# Mutations in a minibinder against a bacterial virion structural protein

The target was a virion structural protein from bacteria, or possibly one domain of it.

Target sequence: MATNFKNIIAKDVGTQRVAVYTTPAATSTTIIGMNIANLTGSMVDCSVEIGDEASNIGFLVKDMPIAPNSSMKPIGKGEKIVLDATNVLYVTSNQTDSLDVILSIVEIV

Starting binder sequence: SFNMLKNALEQEREELLRLARNGLDDQALALAKQVSNEFQARAKQYSPDERKEMEDMTARIVEEVLDVIHQ

Predicted starting complex, target first:
Amino acid sequence: MATNFKNIIAKDVGTQRVAVYTTPAATSTTIIGMNIANLTGSMVDCSVEIGDEASNIGFLVKDMPIAPNSSMKPIGKGEKIVLDATNVLYVTSNQTDSLDVILSIVEIV
Amino acid sequence: SFNMLKNALEQEREELLRLARNGLDDQALALAKQVSNEFQARAKQYSPDERKEMEDMTARIVEEVLDVIHQ
């Protein structure tokens, strides 16, 4: 069993949903932080989804407004978000090229 | 010796849990990353079985820290 601490960056997320991270086989991933920055001078709506191994989809946030030139953290202190093998974290915006995402994780392999 | 390395890791575990229990989450996570990297590197001079034992101990400690932080 081994641990890997990683930051994952998705730049310029827009209206096409991005798979920011997919947990590898034989791995359990815990999200230790997530920041989503609105790169624009306009309010932007952000959605964050998790897909499980059975293709079920759940929203952490849906159409959450982020103020101009501001950021939000969709995962609060005390929330336990685990991405089992093959689980996916997605981010979508309502505006083209509007969000930068930083996801901090620990993989336990 | 490898036993001395394990004792050093146990001391780091106590500090990690102290930080996490006191709500110092960023400090606990920064130290957990540092400890994980350091002890895996130091274990390379030991046998494959000893390296695996160190990896397993380190991973369990990180799981404990994450559990406390997410309480």

All structures and binding outcomes below were computed predictions rather than measurements.

## H70F

The first mutation replaced His70, at the end of the binder's helix 3. Its contacts were unknown, because the starting design could not be placed reliably on the target. The prediction was that H70F, if tested, would come out far ahead of the starting design.

Phe70 lay against target Ile32 and the loop of Gly78, Glu79 and Lys80. A nonpolar ring probably covered the isoleucine and the aliphatic parts of the loop better than the more polar histidine. This variant became the template, the best design so far and the basis for further mutation.

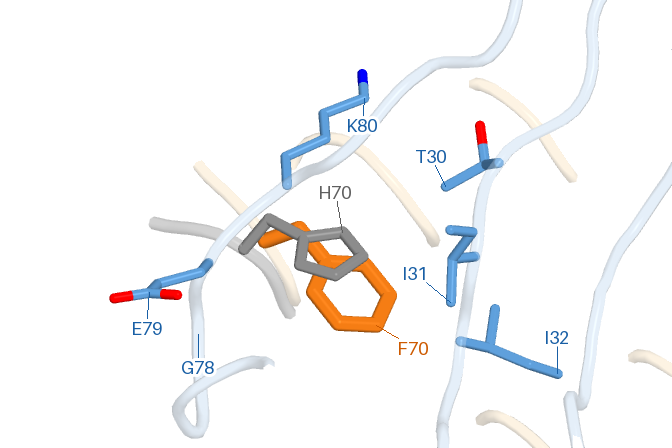
H70F near target Ile32, Gly78, Glu79 and Lys80, with the old side chain in gray, the new one in orange and target residues in blue. Dashes in these pictures mark polar contacts in a single prediction; a bond that most other predictions lack is treated as absent in the text.

## E55Q

Binder Glu55, in helix 3, only grazed target Met1. Predicted affinity for the E55Q variant went down.

The complex no longer had a well-defined arrangement. Glutamine keeps the shape of glutamate but lacks its charge, so the charge may have mattered, although so light a contact did not explain the loss. Glu55 was retained.

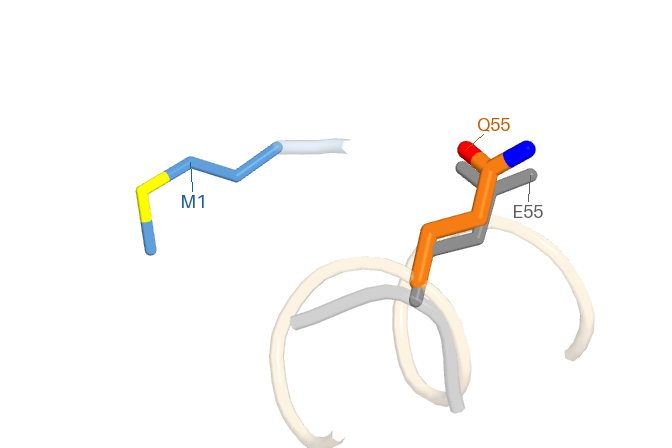
E55Q beside target Met1.

## Q40W+E55L

Binder Gln40, in helix 2, formed hydrogen bonds with target Thr3, including to its backbone, while Glu55 brushed Met1. In summary, Q40W+E55L was a large predicted setback.

No reliable binding mode emerged. Bulky tryptophan was probably unable to reproduce the glutamine's hydrogen bonding, and leucine removed the charge at position 55. The two effects could not be separated, and the template was unchanged.

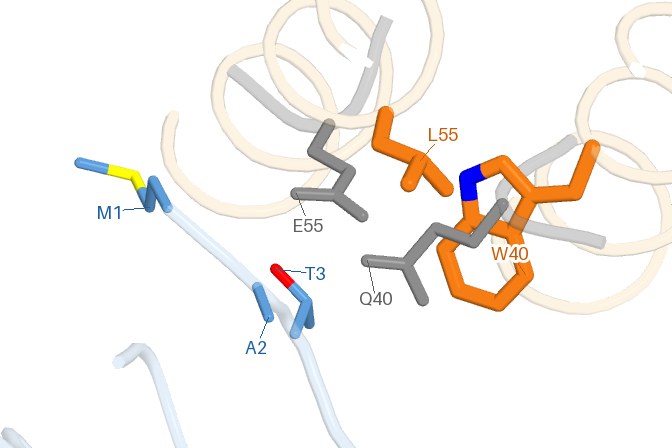
Q40W+E55L with target Met1, Ala2 and Thr3.

## L29Y+S36L

In the binder's helix 2, Leu29 rested against target Ile32, and Ser36 hydrogen-bonded to Thr3 and touched Phe5. L29Y+S36L rendered the modelled binder less sticky toward the target.

Tyr29 reached Phe5 and Ile32, and Leu36 met Thr3 and Phe5. Binder Asp25 gained a salt bridge to target Lys77, and binder Ala32 a contact with Phe5, but Gln40 lost its hydrogen bonds to Thr3. The larger side chains may have shifted helix 2, at a cost that the new contacts did not repay. Neither mutation was kept.

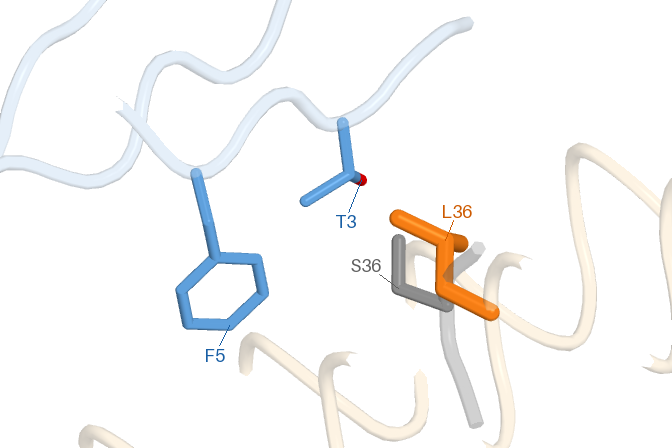
S36L with target Thr3 and Phe5.

## K33E+S36A

Binder Lys33, in helix 2, lay against target Phe5, a turn away from Ser36 and its hydrogen bond to Thr3. When binding of K33E+S36A was examined, the computed result was a gain over the template.

Glu33 still touched Phe5, and Ala36 fitted against Thr3 and Phe5. Gln40 traded a hydrogen bond to Thr3 for packing against it, but kept its bond to the backbone. Alanine is small and favors helices, which may have let helix 2 sit closely on the target, although the charge reversal could also have contributed. Both mutations entered the template.

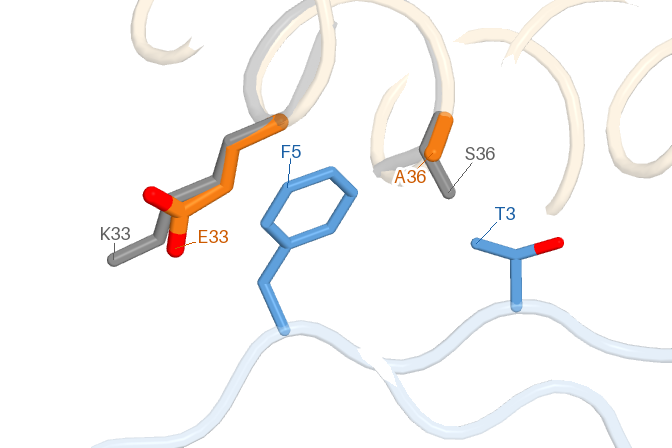
K33E+S36A with target Thr3 and Phe5.

## Q40S

In the new template, binder Gln40 leaned on target Thr3 and hydrogen-bonded to its backbone. Q40S was expected to weaken binding greatly.

Ser40 made no persistent contact with the target, and binder Ala36 lost touch with Phe5. Serine can form hydrogen bonds but was probably too short to reach the target strand. As a lone mutation, it showed that the prediction depended heavily on Gln40, which was retained.

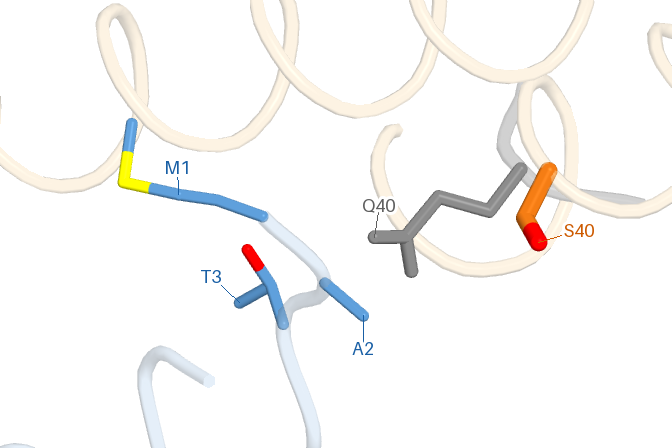
Q40S with target Met1, Ala2 and Thr3.

## Q40K+E55D

These mutations replaced binder Gln40, bonded to the backbone of target Thr3, and Glu55, at the edge of Met1. If tested, Q40K+E55D was predicted to fall far behind the template.

Asp55 still skimmed Met1, but Lys40 found no lasting partner. Binder Ala36 also lost its contact with target Thr3, and Leu66 its contact with Thr30. Lysine has length but lacks an amide that can both donate and accept hydrogen bonds, which suggested that reach alone was insufficient. A cost from Asp55 could not be excluded, and both mutations were dropped.

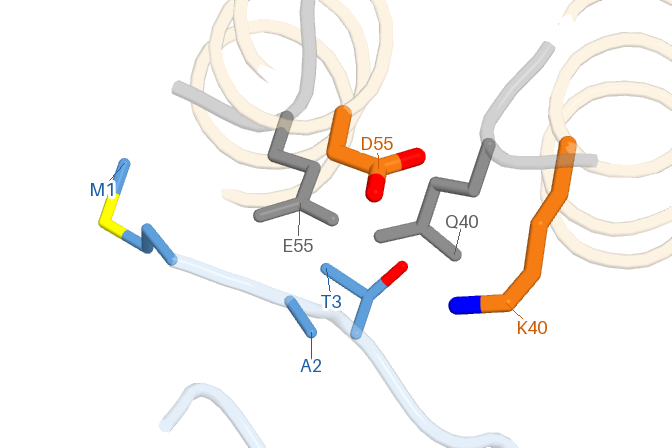
Q40K+E55D with target Met1, Ala2 and Thr3.

## E33I

Binder Glu33 lay against the ring of target Phe5. Predicted affinity for the E33I variant dropped sharply.

The binder could no longer be positioned with confidence. Lysine and glutamate, which both allowed a defined complex, are flexible chains with charged tips that can face solvent. Isoleucine branches next to the backbone and may have fitted poorly, despite offering a nonpolar partner to Phe5. The template kept Glu33.

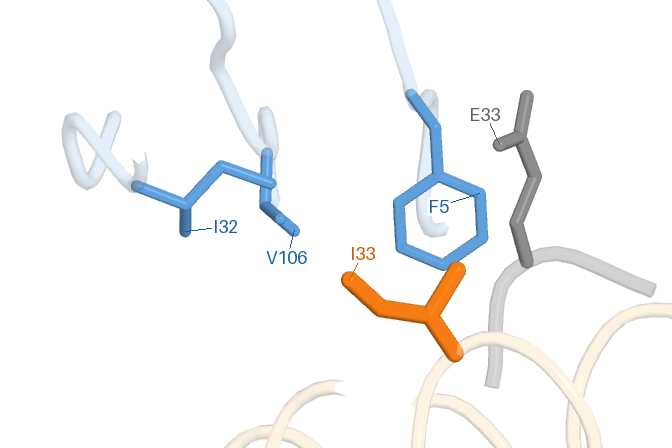
E33I with target Phe5, Ile32 and Val106.

## Q27E+E63L

Binder Gln27, in helix 2, had no regular contact with the target, whereas Glu63, in helix 3, rested on target Ile108. Q27E+E63L amounted to a predicted improvement.

Glu27 stayed out of the interface. Leu63 kept the contact with Ile108, which binder Ala59 now also reached. Replacing a charged side chain with a hydrophobic one against isoleucine was the likelier source of the gain, although it was not tried alone. Both mutations were carried forward.

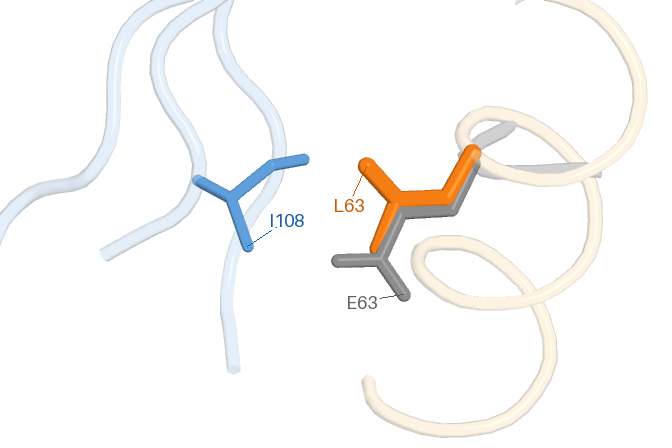
E63L beside target Ile108.

## L63W+D67A

In the binder's helix 3, Leu63 covered target Ile108 and Asp67 formed a salt bridge with target Lys80. L63W+D67A made the binder much less sticky toward the target in the prediction.

Trp63 still met Ile108, but Ala67 had no stable contact. Binder Ala59 parted from Ile108, and Val62 from Phe5. The loss of the salt bridge, a large ring pushing helix 3 outward, or both could have been responsible. The template stood.

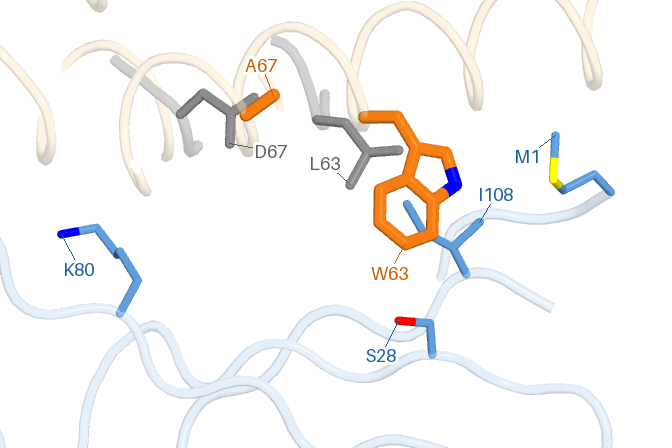
L63W+D67A with target Met1, Ser28, Lys80 and Ile108.

## M57R

Binder Met57, in helix 3, did not consistently touch the target. Computed binding of the M57R variant was about level with the template.

Arg57 likewise remained clear of the interface, which probably explained why an added charge made little difference. The mutation was not adopted.

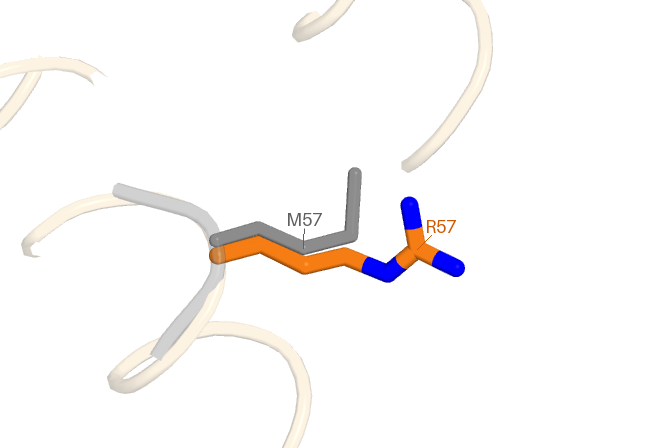
M57R, with no target residue close enough to be drawn.

## T58Q+F70E

Binder Thr58, in helix 3, lightly touched target Thr3, and Phe70 sat against Ile32, Glu79 and Lys80. T58Q+F70E was expected to weaken binding severely.

The variant had no dependable placement. Glutamate at position 70 would put a charge against hydrophobic Ile32 and near acidic Glu79, which the nearby Lys80 may not have offset. The longer Gln58 could have added to the loss, and neither mutation was retained.

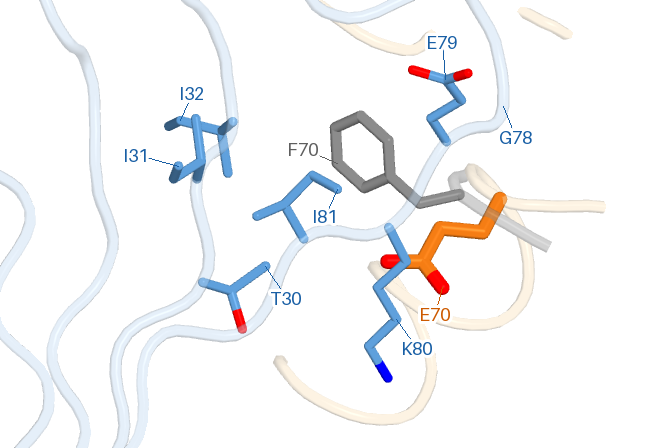
F70E, with the variant laid onto the template's pose, near target Ile32, Gly78, Glu79 and Lys80.

## L63E+F70H

This variant restored two starting residues, replacing binder Leu63, on target Ile108, and Phe70, on Ile32 and the adjoining loop. The prediction placed L63E+F70H far behind the template.

As with the starting design, no clear binding mode was found. The other accumulated mutations evidently could not compensate for losing both hydrophobic side chains, consistent with the earlier effect of H70F alone. Leu63 and Phe70 stayed.

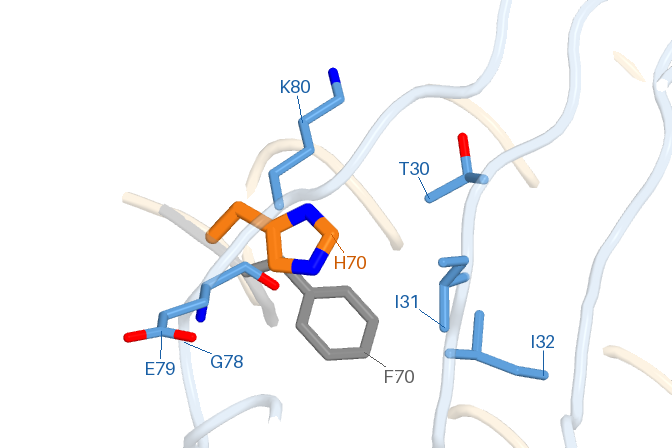
F70H near target Ile32, Gly78, Glu79 and Lys80.

## L29Q+T58S

Binder Leu29 lay against target Ile32, and Thr58 was in marginal contact with Thr3. Predicted affinity for the L29Q+T58S variant fell steeply.

The position of the binder became uncertain. Glutamine brought a polar group to a hydrophobic contact, and serine removed the threonine's methyl group. Either change could have loosened packing at the interface or between the binder's helices. Both were discarded.

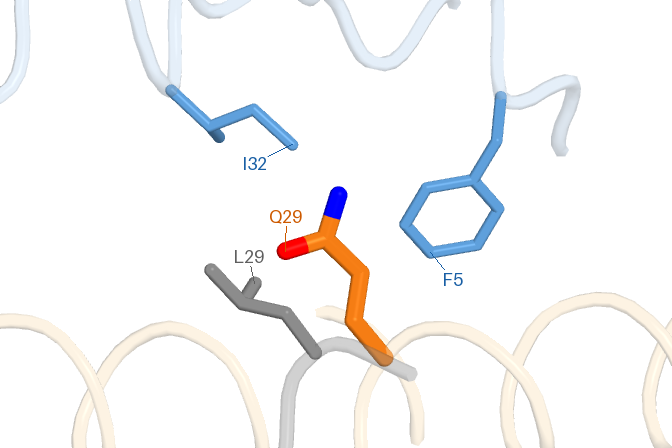
L29Q with target Phe5 and Ile32.

## L66P+D67N

In the binder's helix 3, Leu66 contacted target Thr30 and Val106, and Asp67 paired with Lys80. The predicted effect of L66P+D67N was a major setback.

No well-defined complex was obtained. Proline interrupts helical hydrogen bonding and probably distorted the segment that carries Phe70, while neutral asparagine cannot form a salt bridge. Their separate costs were unresolved, and the template was unchanged.

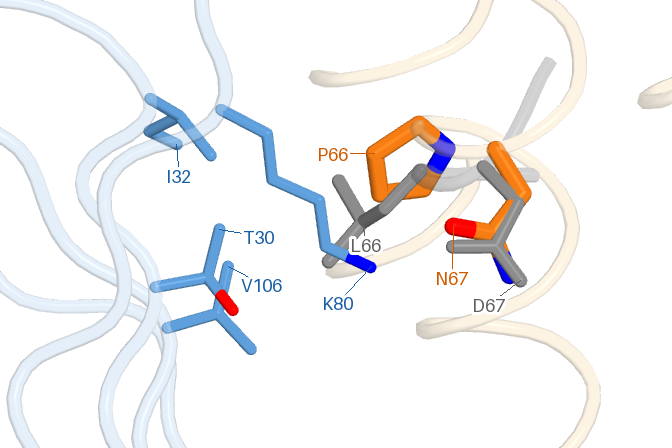
L66P+D67N, with the variant laid onto the template's pose, near target Thr30, Ile32, Lys80 and Val106.

## E14V+T58V

Binder Glu14, in helix 1, lay outside the interface, and Thr58 grazed target Thr3. E14V+T58V rendered the modelled binder stickier toward the target.

Val14 made no sustained contact, and Val58 touched Thr3 only lightly, so the contacts did not explain the gain. Valine keeps the shape of threonine while replacing its hydroxyl with a methyl, which may have suited a partly buried site. Neither mutation was isolated, and both joined the template.

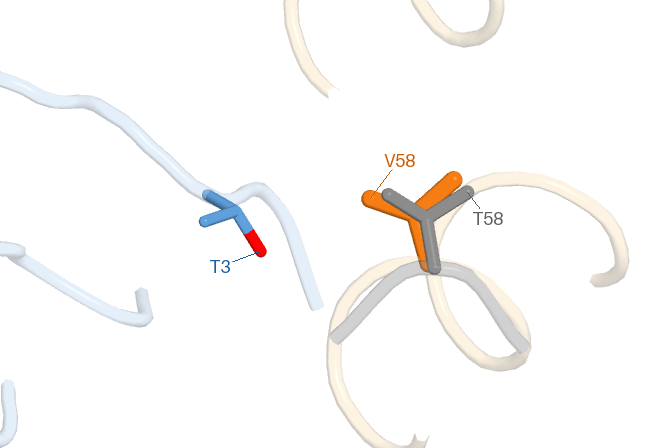
T58V beside target Thr3.

## L29Y+I69N

Binder Leu29 now only brushed target Phe5 and Ile32, and Ile69, in helix 3, skimmed Gly78. For L29Y+I69N, computed binding showed a loss relative to the template.

Tyr29 rested on Ile32 and hydrogen-bonded to target Lys80, while Asn69 lay against Lys80 and made a backbone hydrogen bond with it. However, binder Phe70 lost its contact with Ile32. Tyrosine may have displaced the phenylalanine, exchanging buried nonpolar surface for less valuable polar contacts. The variant was set aside.

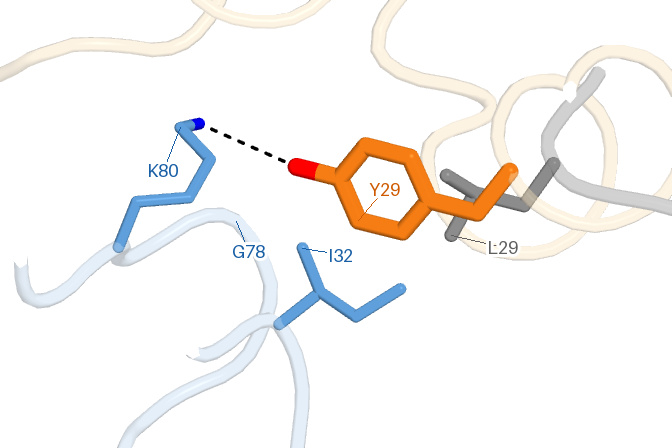
L29Y with target Ile32, Gly78 and Lys80.

## E55M+V58L

Binder Glu55 made glancing contact with target Met1 and Ala2, as did Val58 with Thr3. E55M+V58L was expected to weaken binding greatly.

The binder again lacked a reliable position. Methionine removed the charge at position 55, as glutamine had, and leucine may have been too large for position 58. The light original contacts left the cause uncertain, and neither mutation was kept.

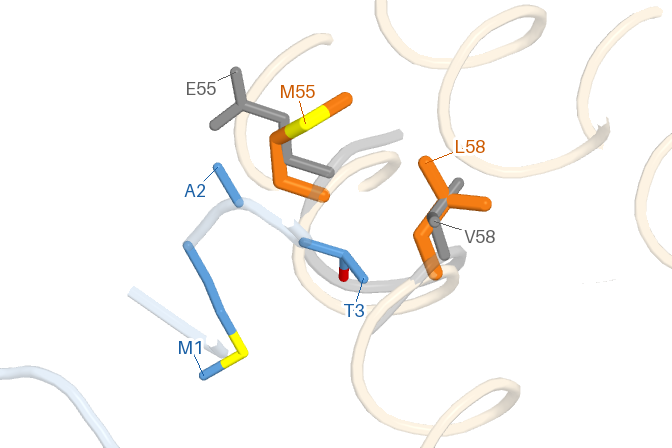
E55M+V58L with target Met1, Ala2 and Thr3.

## Final design and what the predictions favored

The best design was the E14V+T58V variant, which carried E14V+Q27E+K33E+S36A+T58V+E63L+H70F relative to the start. It was predicted to bind far better than the starting design, through a confidently modelled interface.

Final binder sequence: SFNMLKNALEQERVELLRLARNGLDDEALALAEQVANEFQARAKQYSPDERKEMEDMVARIVLEVLDVIFQ

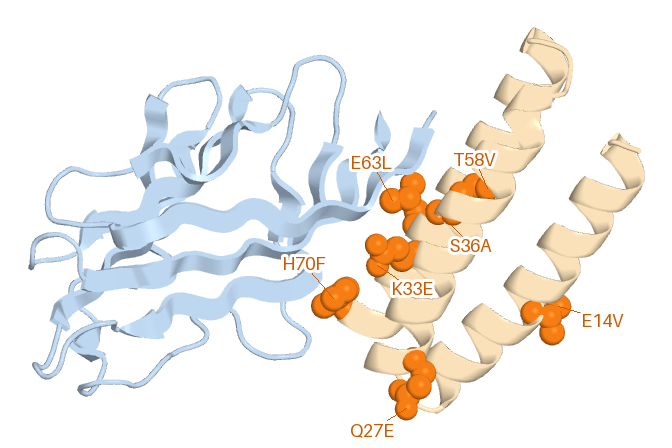
The final complex, with the target in pale blue, the binder in pale orange and side chains that differ from the start as orange spheres.

The predictions favored hydrophobic side chains along the binder's helix 3: Phe70 against target Ile32 and the Gly78–Lys80 loop, Leu66 on Thr30, Leu63 on Ile108, Val62 on Thr3 and Phe5, and Ala59 on Met1. In helix 2, they favored a small Ala36 against Thr3 and Phe5, and a flexible, polar Glu33 beside Phe5.

Polar anchors completed the interface. Binder Gln40 bonded to the backbone of target Thr3, and no replacement tried was tolerated. Asp67 paired with target Lys80, and Asp56 bonded to the backbone of Met1, although Asp56 was never varied. At the margins, the favored designs held Leu29, Glu55 and a compact, branched residue at position 58.

Single mutations argued against histidine at position 70, serine at 40, isoleucine at 33 and glutamine at 55. Paired mutations suggested, less firmly, avoiding bulkier residues at 29, 36, 58 and 63, proline at 66 and loss of the charge at 67. Added contacts were not favored when they came at the expense of those made by Gln40 or Phe70.